The target is a DUF952 domain-containing protein from Alphaproteobacteria.

Target sequence: MGQVIYKILTVEADAQLQRDASLTQAGIDAADGYIHFSDAAQLETTLEAHFAGHDDLIILAVDAAACGAALRWEPSRDEVLFPHLYGPLKEEMVGARLRLNAARDGLSAFLNGAVA

Starting minibinder sequence: SAELRARFRRLSRRLWEAAREGRISEAEAYRFSLKFYILFRLYDEGRLSAEDRRRLERVMDLAENRPEEFARRFWAAKEGGSEREAALRLLAQ

Computed backbone of the complex, before any changes:
Amino acid sequence: MGQVIYKILTVEADAQLQRDASLTQAGIDAADGYIHFSDAAQLETTLEAHFAGHDDLIILAVDAAACGAALRWEPSRDEVLFPHLYGPLKEEMVGARLRLNAARDGLSAFLNGAVA
Amino acid sequence: SAELRARFRRLSRRLWEAAREGRISEAEAYRFSLKFYILFRLYDEGRLSAEDRRRLERVMDLAENRPEEFARRFWAAKEGGSEREAALRLLAQ
């Protein structure tokens, strides 16, 4: 039973992931050189801090073990370790999806259901 | 407060709209939202002086109304320093 980590995508990026089965780094991920994830405790703060004005997001639940050796836990905000994926995000890594509105309806249930 | 939180959400929305329109980058919308989130929390917790609160409001107005100009000033202020220091320098203006 592995840890679940979460990726925040735009609807457009998720559509591309589903279409291509793989997602190339874009935006902040391209700027930093790895794909940013959050664990369950980090996700709500990341949404509040970085995405408060974004009203149409997809949350991917991903098993950290499915990412293999390309996943590294590295210091970021407040020297807390965050999961960073050095490689493409693949559709086969995705365990569940939530379409998230501005009110964040369903987020708590999604996080509780995805945590083992 | 609810009023201040609503102001921050609107500012973040304007940054992401600007990114969608290509006026700033998505990376900039991501980073600037965090910078304003930190300042909003200090403001809401009563940890900014009256003068710094007024400065924050002016910088928020700039970012909300002219995000590409805000970005230009942010990066000019960052030269030779960290993003945290750049945000503080903008408040001092």

All structures and binding effects described here are predicted by computation, not measured in a laboratory.

## Step 1: R13→Y

Once R13→Y is made in the binder, the predicted interaction is severely undermined. In helix 1, R13 lies against target G53, whereas the variant finds no reliable docking position. A rigid ring may fit this loop less easily than a flexible arginine. The starting design remains the template, the best design so far.

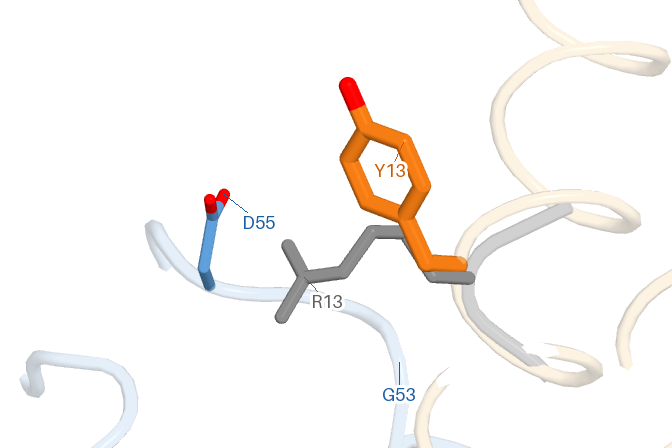
R13→Y overlaid on the template's pose near target G53 and D55, with the old side chain gray, the new one orange and target residues blue. These views use one predicted model apiece and draw its polar contacts as dashes; some don't hold up in repeat predictions, and the text doesn't count them.

## Step 2: Y30→N and R31→E

Adding Y30→N and R31→E should make binding much weaker. In helix 2, Y30 nestles against target I28, H50 and F51, while R31 touches I28 and forms a salt bridge with target D32. The variant has no dependable pose. Asparagine offers less packing surface and glutamate could repel D32, but their effects are not separated here.

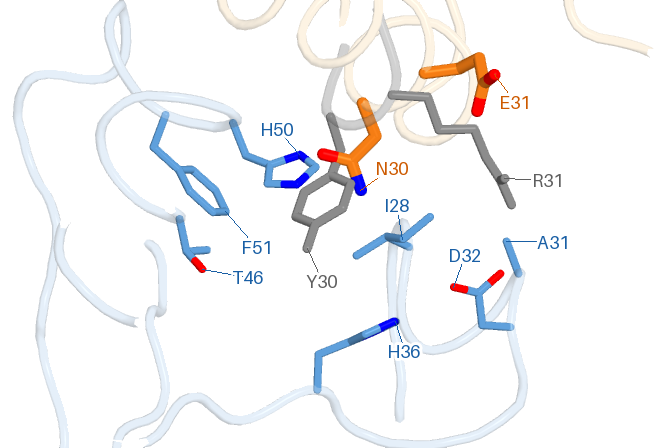
Y30→N and R31→E overlaid on the template's pose near target I28, D32, H50 and F51.

## Step 3: S33→Y

Engineered into the template, S33→Y is predicted to loosen binding sharply. The small serine in helix 2 rests against target H50. With tyrosine, the binder's placement becomes uncertain, perhaps because the ring needs more room than this site provides.

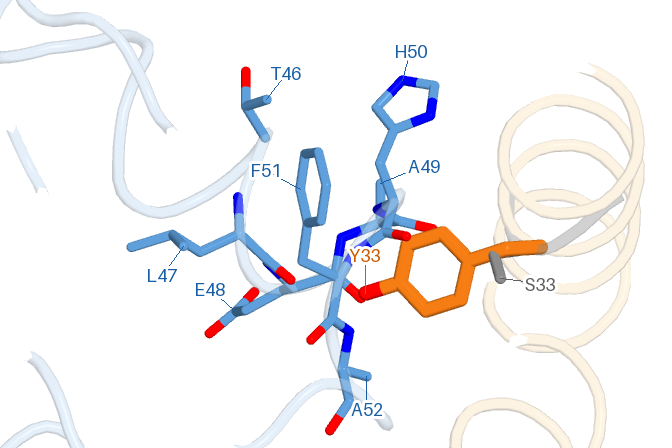
S33→Y overlaid on the template's pose near target A49, H50 and F51.

## Step 4: A27→M and Y30→H

Predicted binding after A27→M and Y30→H is far worse than the template's. Both original residues sit in helix 2 and touch target I28, and no convincing complex forms once they are replaced. Methionine may crowd that contact, histidine may cover it less well than tyrosine, or both.

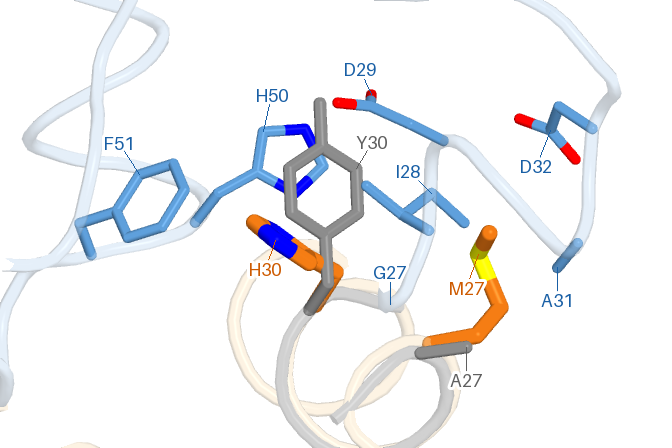
A27→M and Y30→H overlaid on the template's pose near target I28, H50 and F51.

## Step 5: Y30→F

In the Y30→F variant, the modelled interaction is greatly weakened. Phenylalanine removes only the hydroxyl, yet the binder no longer docks reliably. Y30's contacts do not explain this, since its hydrogen bond to target H50 comes from the backbone, which phenylalanine shares.

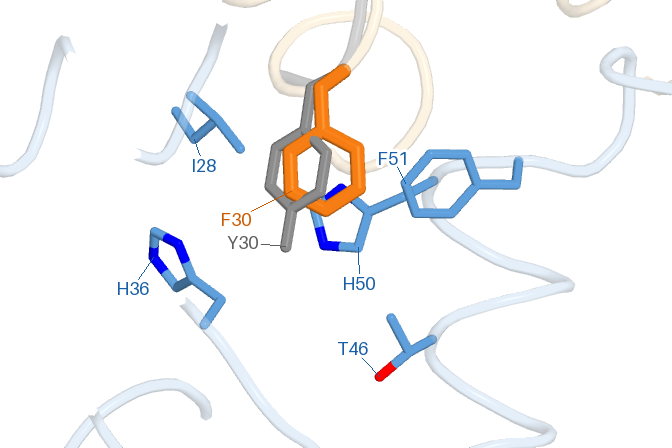
Y30→F overlaid on the template's pose near target I28, H50 and F51.

## Step 6: A27→E

A27→E likely disfavors complex formation, and strongly. The alanine's methyl group makes a nonpolar contact with target I28, while the glutamate variant has no settled pose. A longer, charged side chain is plausibly a poor partner for isoleucine, especially with the acidic target residues D29 and D32 nearby.

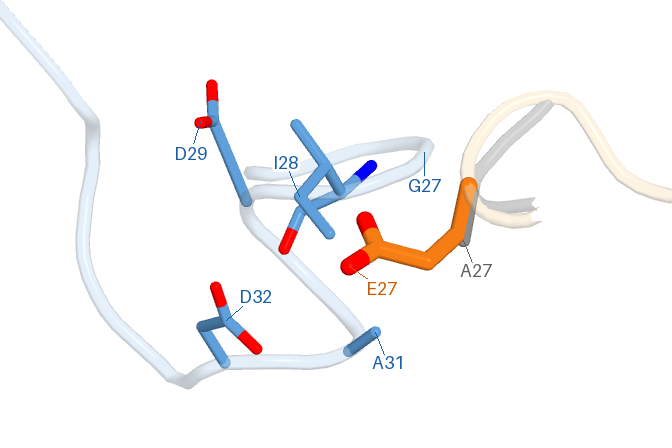
A27→E overlaid on the template's pose near target I28, D29 and D32.

## Step 7: Y30→Q

Once Y30→Q is made, the computed interaction is badly undermined, and the binding position is left in doubt. A flexible, polar glutamine probably cannot reproduce the fit of tyrosine across target I28, H50 and F51.

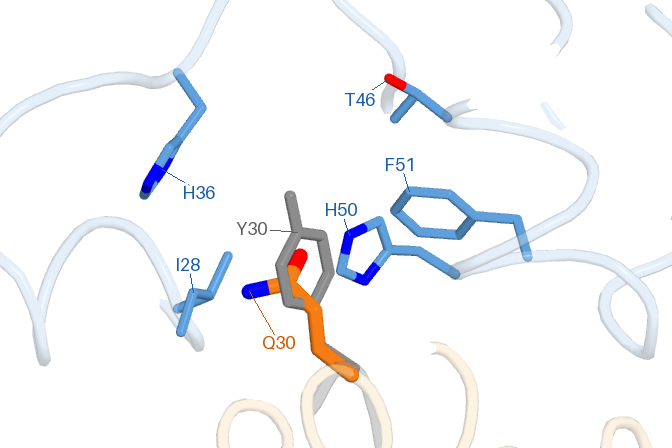
Y30→Q overlaid on the template's pose near target I28, H50 and F51.

## Step 8: Y30→N

Adding Y30→N alone should make binding far weaker. Again no trustworthy pose emerges, possibly because asparagine is too short to span the surface that tyrosine covers. This swap is enough to reproduce the loss in step 2, so the effect of R31→E remains unknown.

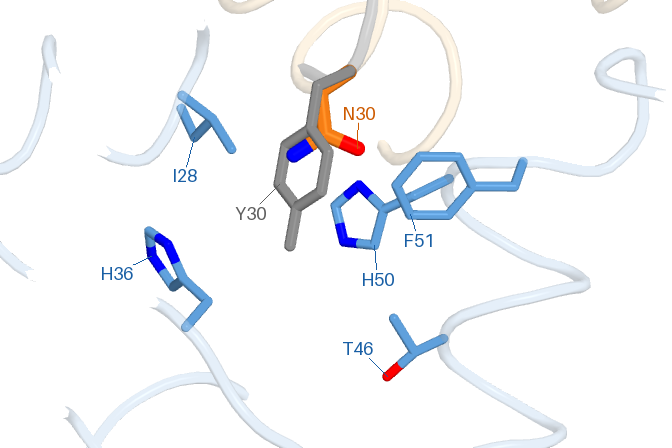
Y30→N overlaid on the template's pose near target I28, H50 and F51.

## Step 9: S33→P

Engineered into the template, S33→P is expected to loosen binding drastically. Serine's contact with target H50 gives way to an ill-defined complex. Proline lacks a backbone amide hydrogen and may distort helix 2 beside L34, whose backbone hydrogen-bonds to that of target A49.

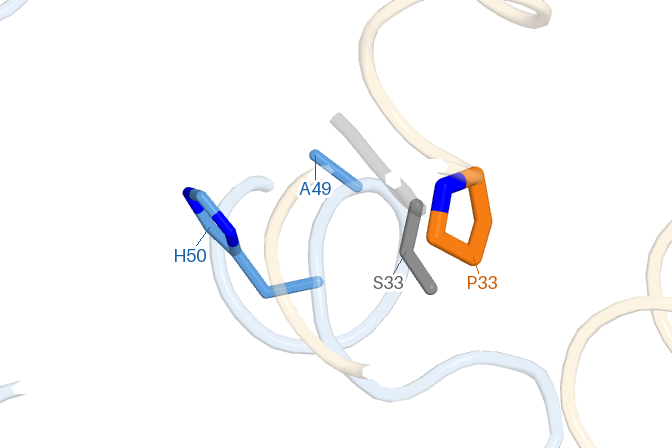
S33→P overlaid on the template's pose near target A49 and H50.

## Step 10: S12→G and A27→R

Computed binding after S12→G and A27→R is much worse than the template's. S12, in helix 1, touches target A52 and hydrogen-bonds to the backbone of G53. Glycine removes that side chain, while arginine adds bulk and charge beside target I28. Either could account for the lack of a reliable pose.

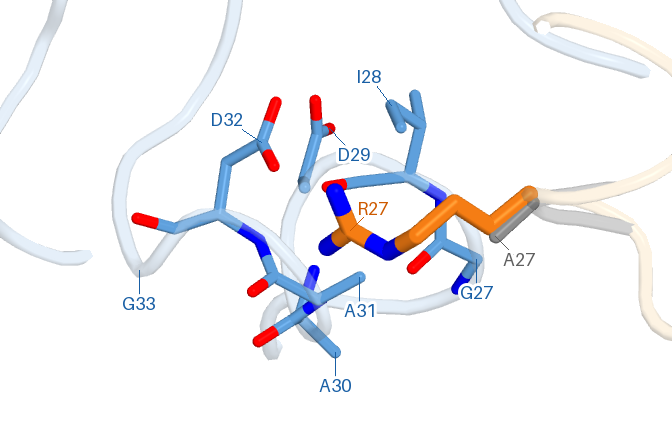
A27→R overlaid on the template's pose near target I28, D29 and D32.

## Step 11: A27→P

In the A27→P variant, the predicted interaction is severely weakened, with no clear docking position. Proline is compact and nonpolar, but its ring constrains the backbone and changes the surface offered to target I28. Together with step 6, this suggests a close fit around alanine.

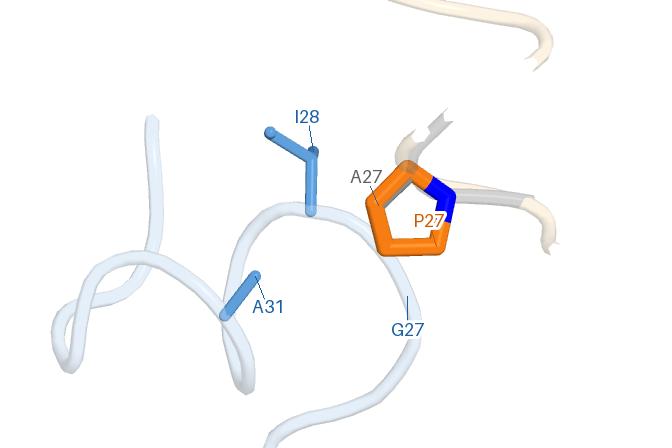
A27→P overlaid on the template's pose near target G27, I28 and A31.

## Step 12: E26→D

E26→D likely disfavors complex formation by a wide margin. E26, in helix 2, only grazes target G27, and aspartate keeps its charge, so the contacts do not explain why the variant fails to dock convincingly. The starting design is still the template.

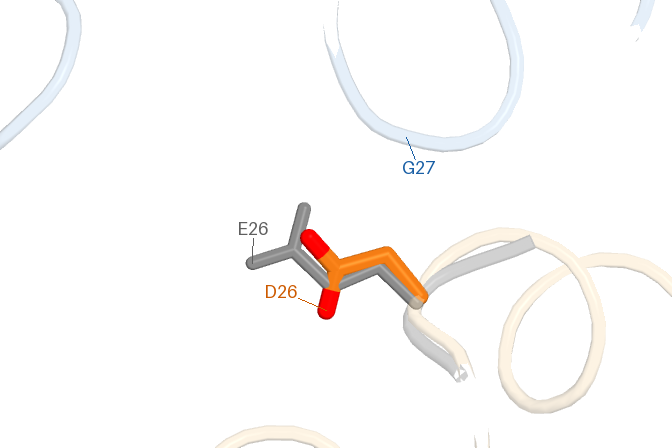
E26→D overlaid on the template's pose near target G27.

## Step 13: L34→G

Once L34→G is made, the predicted interaction is strengthened. Glycine gives up leucine's packing against target H50 but keeps the backbone hydrogen bond to A49. Next door, binder S33 trades its contact with H50 for a hydrogen bond to the A49 backbone. Removing bulk may let helix 2 settle more comfortably, despite glycine's usual cost to helix stability. This variant becomes the template.

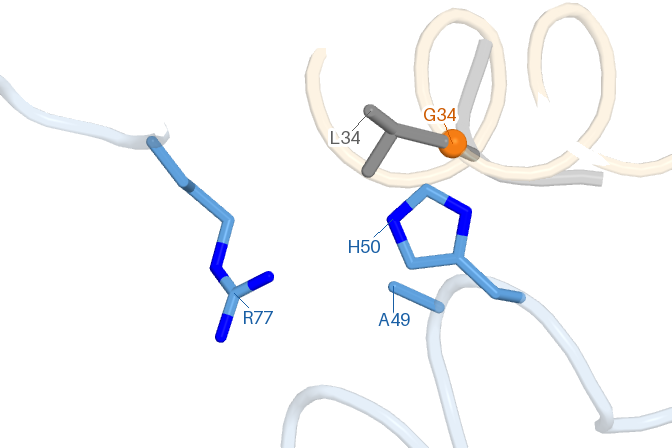
L34→G with target A49, H50 and R77.

## Step 14: F8→Y and E79→S

Adding F8→Y and E79→S should leave binding about the same. In helix 1, F8 touches target A49 and A52. Tyrosine keeps the A52 contact and hydrogen-bonds to the backbones of E48 and A49. Meanwhile, binder S12 gains packing against A52, and S33 exchanges its A49 hydrogen bond for contact with H50. Position 79, in helix 4, makes no lasting target contact with either residue. Gains and losses may cancel, and neither swap is kept.

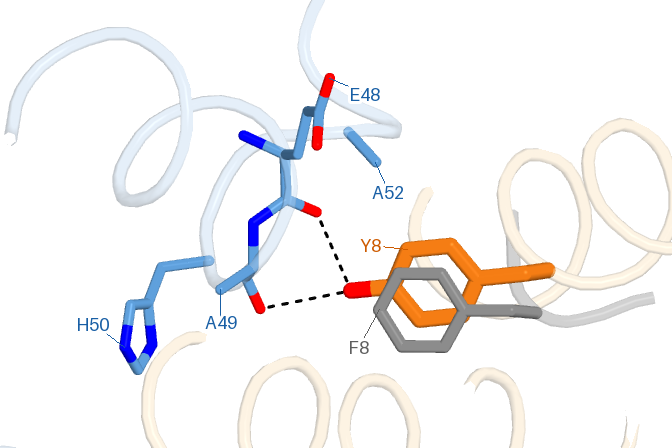
F8→Y with target E48, A49, H50 and A52.

## Step 15: R9→E and E26→N

Engineered into the template, R9→E and E26→N loosen predicted binding. Before and after, position 9 in helix 1 merely brushes target A52, and position 26 brushes target G27, so direct contacts offer no explanation. Reversing a charge in the vicinity of target E48 could matter, but neither swap is isolated. Both are dropped.

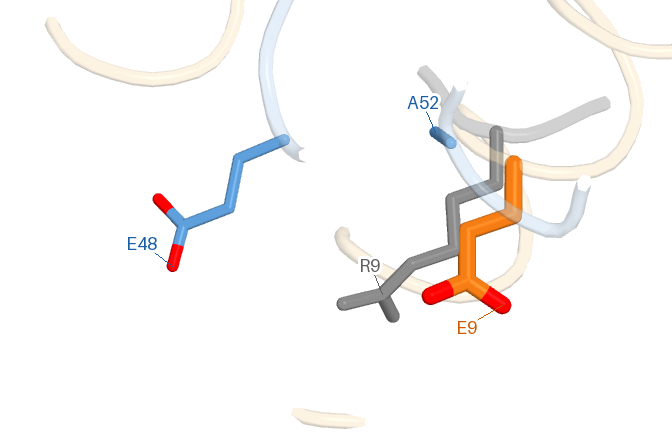
R9→E with target E48 and A52.

## Step 16: Y30→I

Modelled binding after Y30→I is worse than the template's. Isoleucine still touches target I28, H50 and F51 and retains the backbone hydrogen bond to H50. Binder S12 gains contact with A52, while S33 loses its A49 hydrogen bond and leans on H50. The same partners are reached, but a smaller, branched side chain probably fits them less well. Y30 stays.

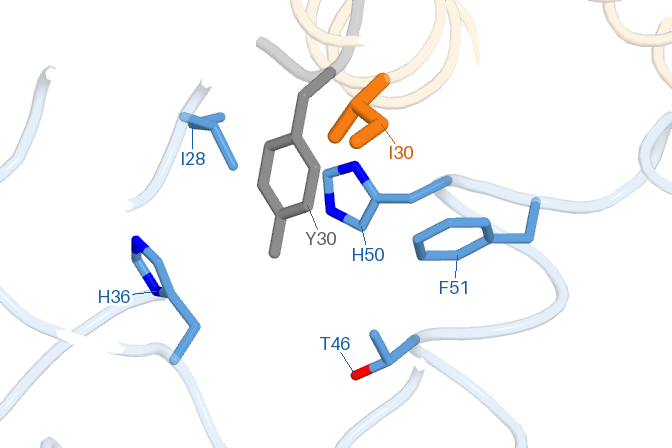
Y30→I with target I28, H50 and F51.

## Step 17: E26→D and S33→N

In the variant with E26→D and S33→N, the predicted interaction is greatly strengthened. N33 lies against target H50 in place of serine's hydrogen bond to the A49 backbone, and binder S12 gains packing against A52. D26, like E26, only skims target G27.

Asparagine may fill the space beside H50 without tyrosine's bulk or proline's strain, but similar contact shifts bring no gain in steps 14 and 16, and neither swap can be credited alone. E26→D fares very poorly by itself in step 12, so its effect appears to depend on the surrounding sequence. Both swaps enter the template.

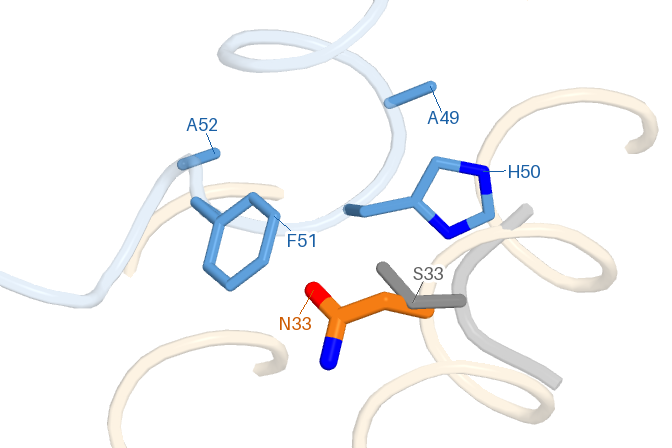
S33→N with target A49, H50, F51 and A52.

## Step 18: R9→A and Y37→E

R9→A with Y37→E likely disfavors complex formation. Position 9 remains in marginal contact with target A52 and G53. In helix 2, Y37 rests on target E48 and A49, whereas glutamate touches only A49. Lost packing and repulsion from E48 are plausible causes, although R9→A may contribute. Neither is kept.

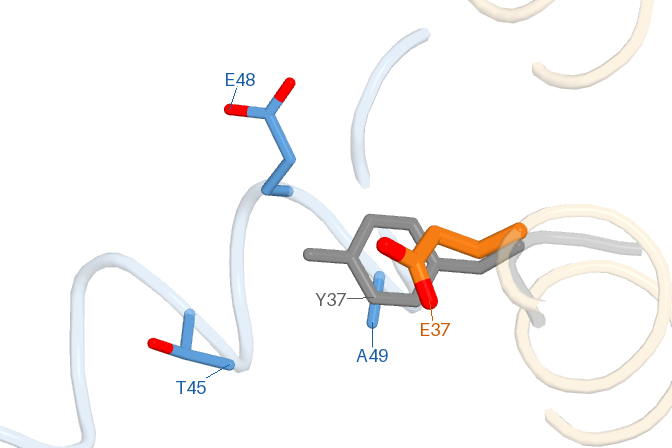
Y37→E with target T45, E48 and A49.

## The final design

The best design overall comes from step 17. It carries E26→D, S33→N and L34→G, has a confidently modelled interface, and is predicted to bind far better than the starting design.

Final sequence: SAELRARFRRLSRRLWEAAREGRISDAEAYRFNGKFYILFRLYDEGRLSAEDRRRLERVMDLAENRPEEFARRFWAAKEGGSEREAALRLLAQ

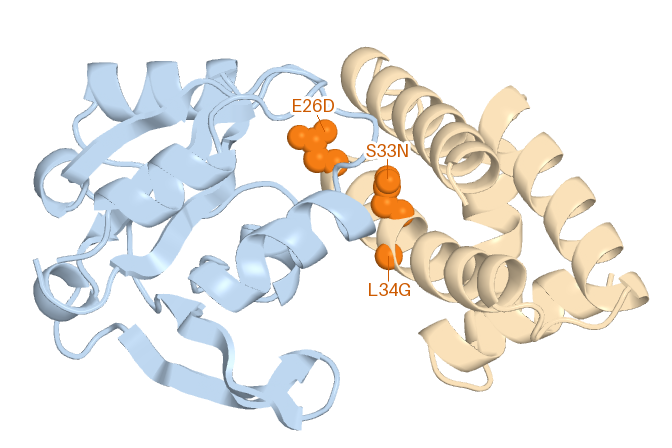
The final complex, with the target pale blue, the binder pale orange and the side chains changed from the start as orange spheres.

## What this target wants

The predictions favor two helices covering target I28 and the stretch from E48 to H54. On helix 2, they favor a small alanine at 27 against I28 and tyrosine at 30 across I28, H50 and F51; even phenylalanine is a poor substitute. Positively charged R31 pairs with target D32, and aromatic Y37 covers E48 and A49, though neither is tested alone. Beside target A49 and H50, glycine is preferred to leucine at 34, and a modest polar asparagine at 33 does well in combination with D26 and G34.

On helix 1, the favored design places F8's ring against target A52 and uses the small, polar S12 to hydrogen-bond to the G53 backbone, with flexible R13 alongside. W16, never varied, hydrogen-bonds to the H50 backbone and packs against F51 and H54.

The predictions discourage replacing Y30, putting tyrosine at 13 or 33, and putting proline at 27 or 33. They also argue against glutamate at 27 and, less certainly, against other long side chains there or new acidic residues near target D32 and E48.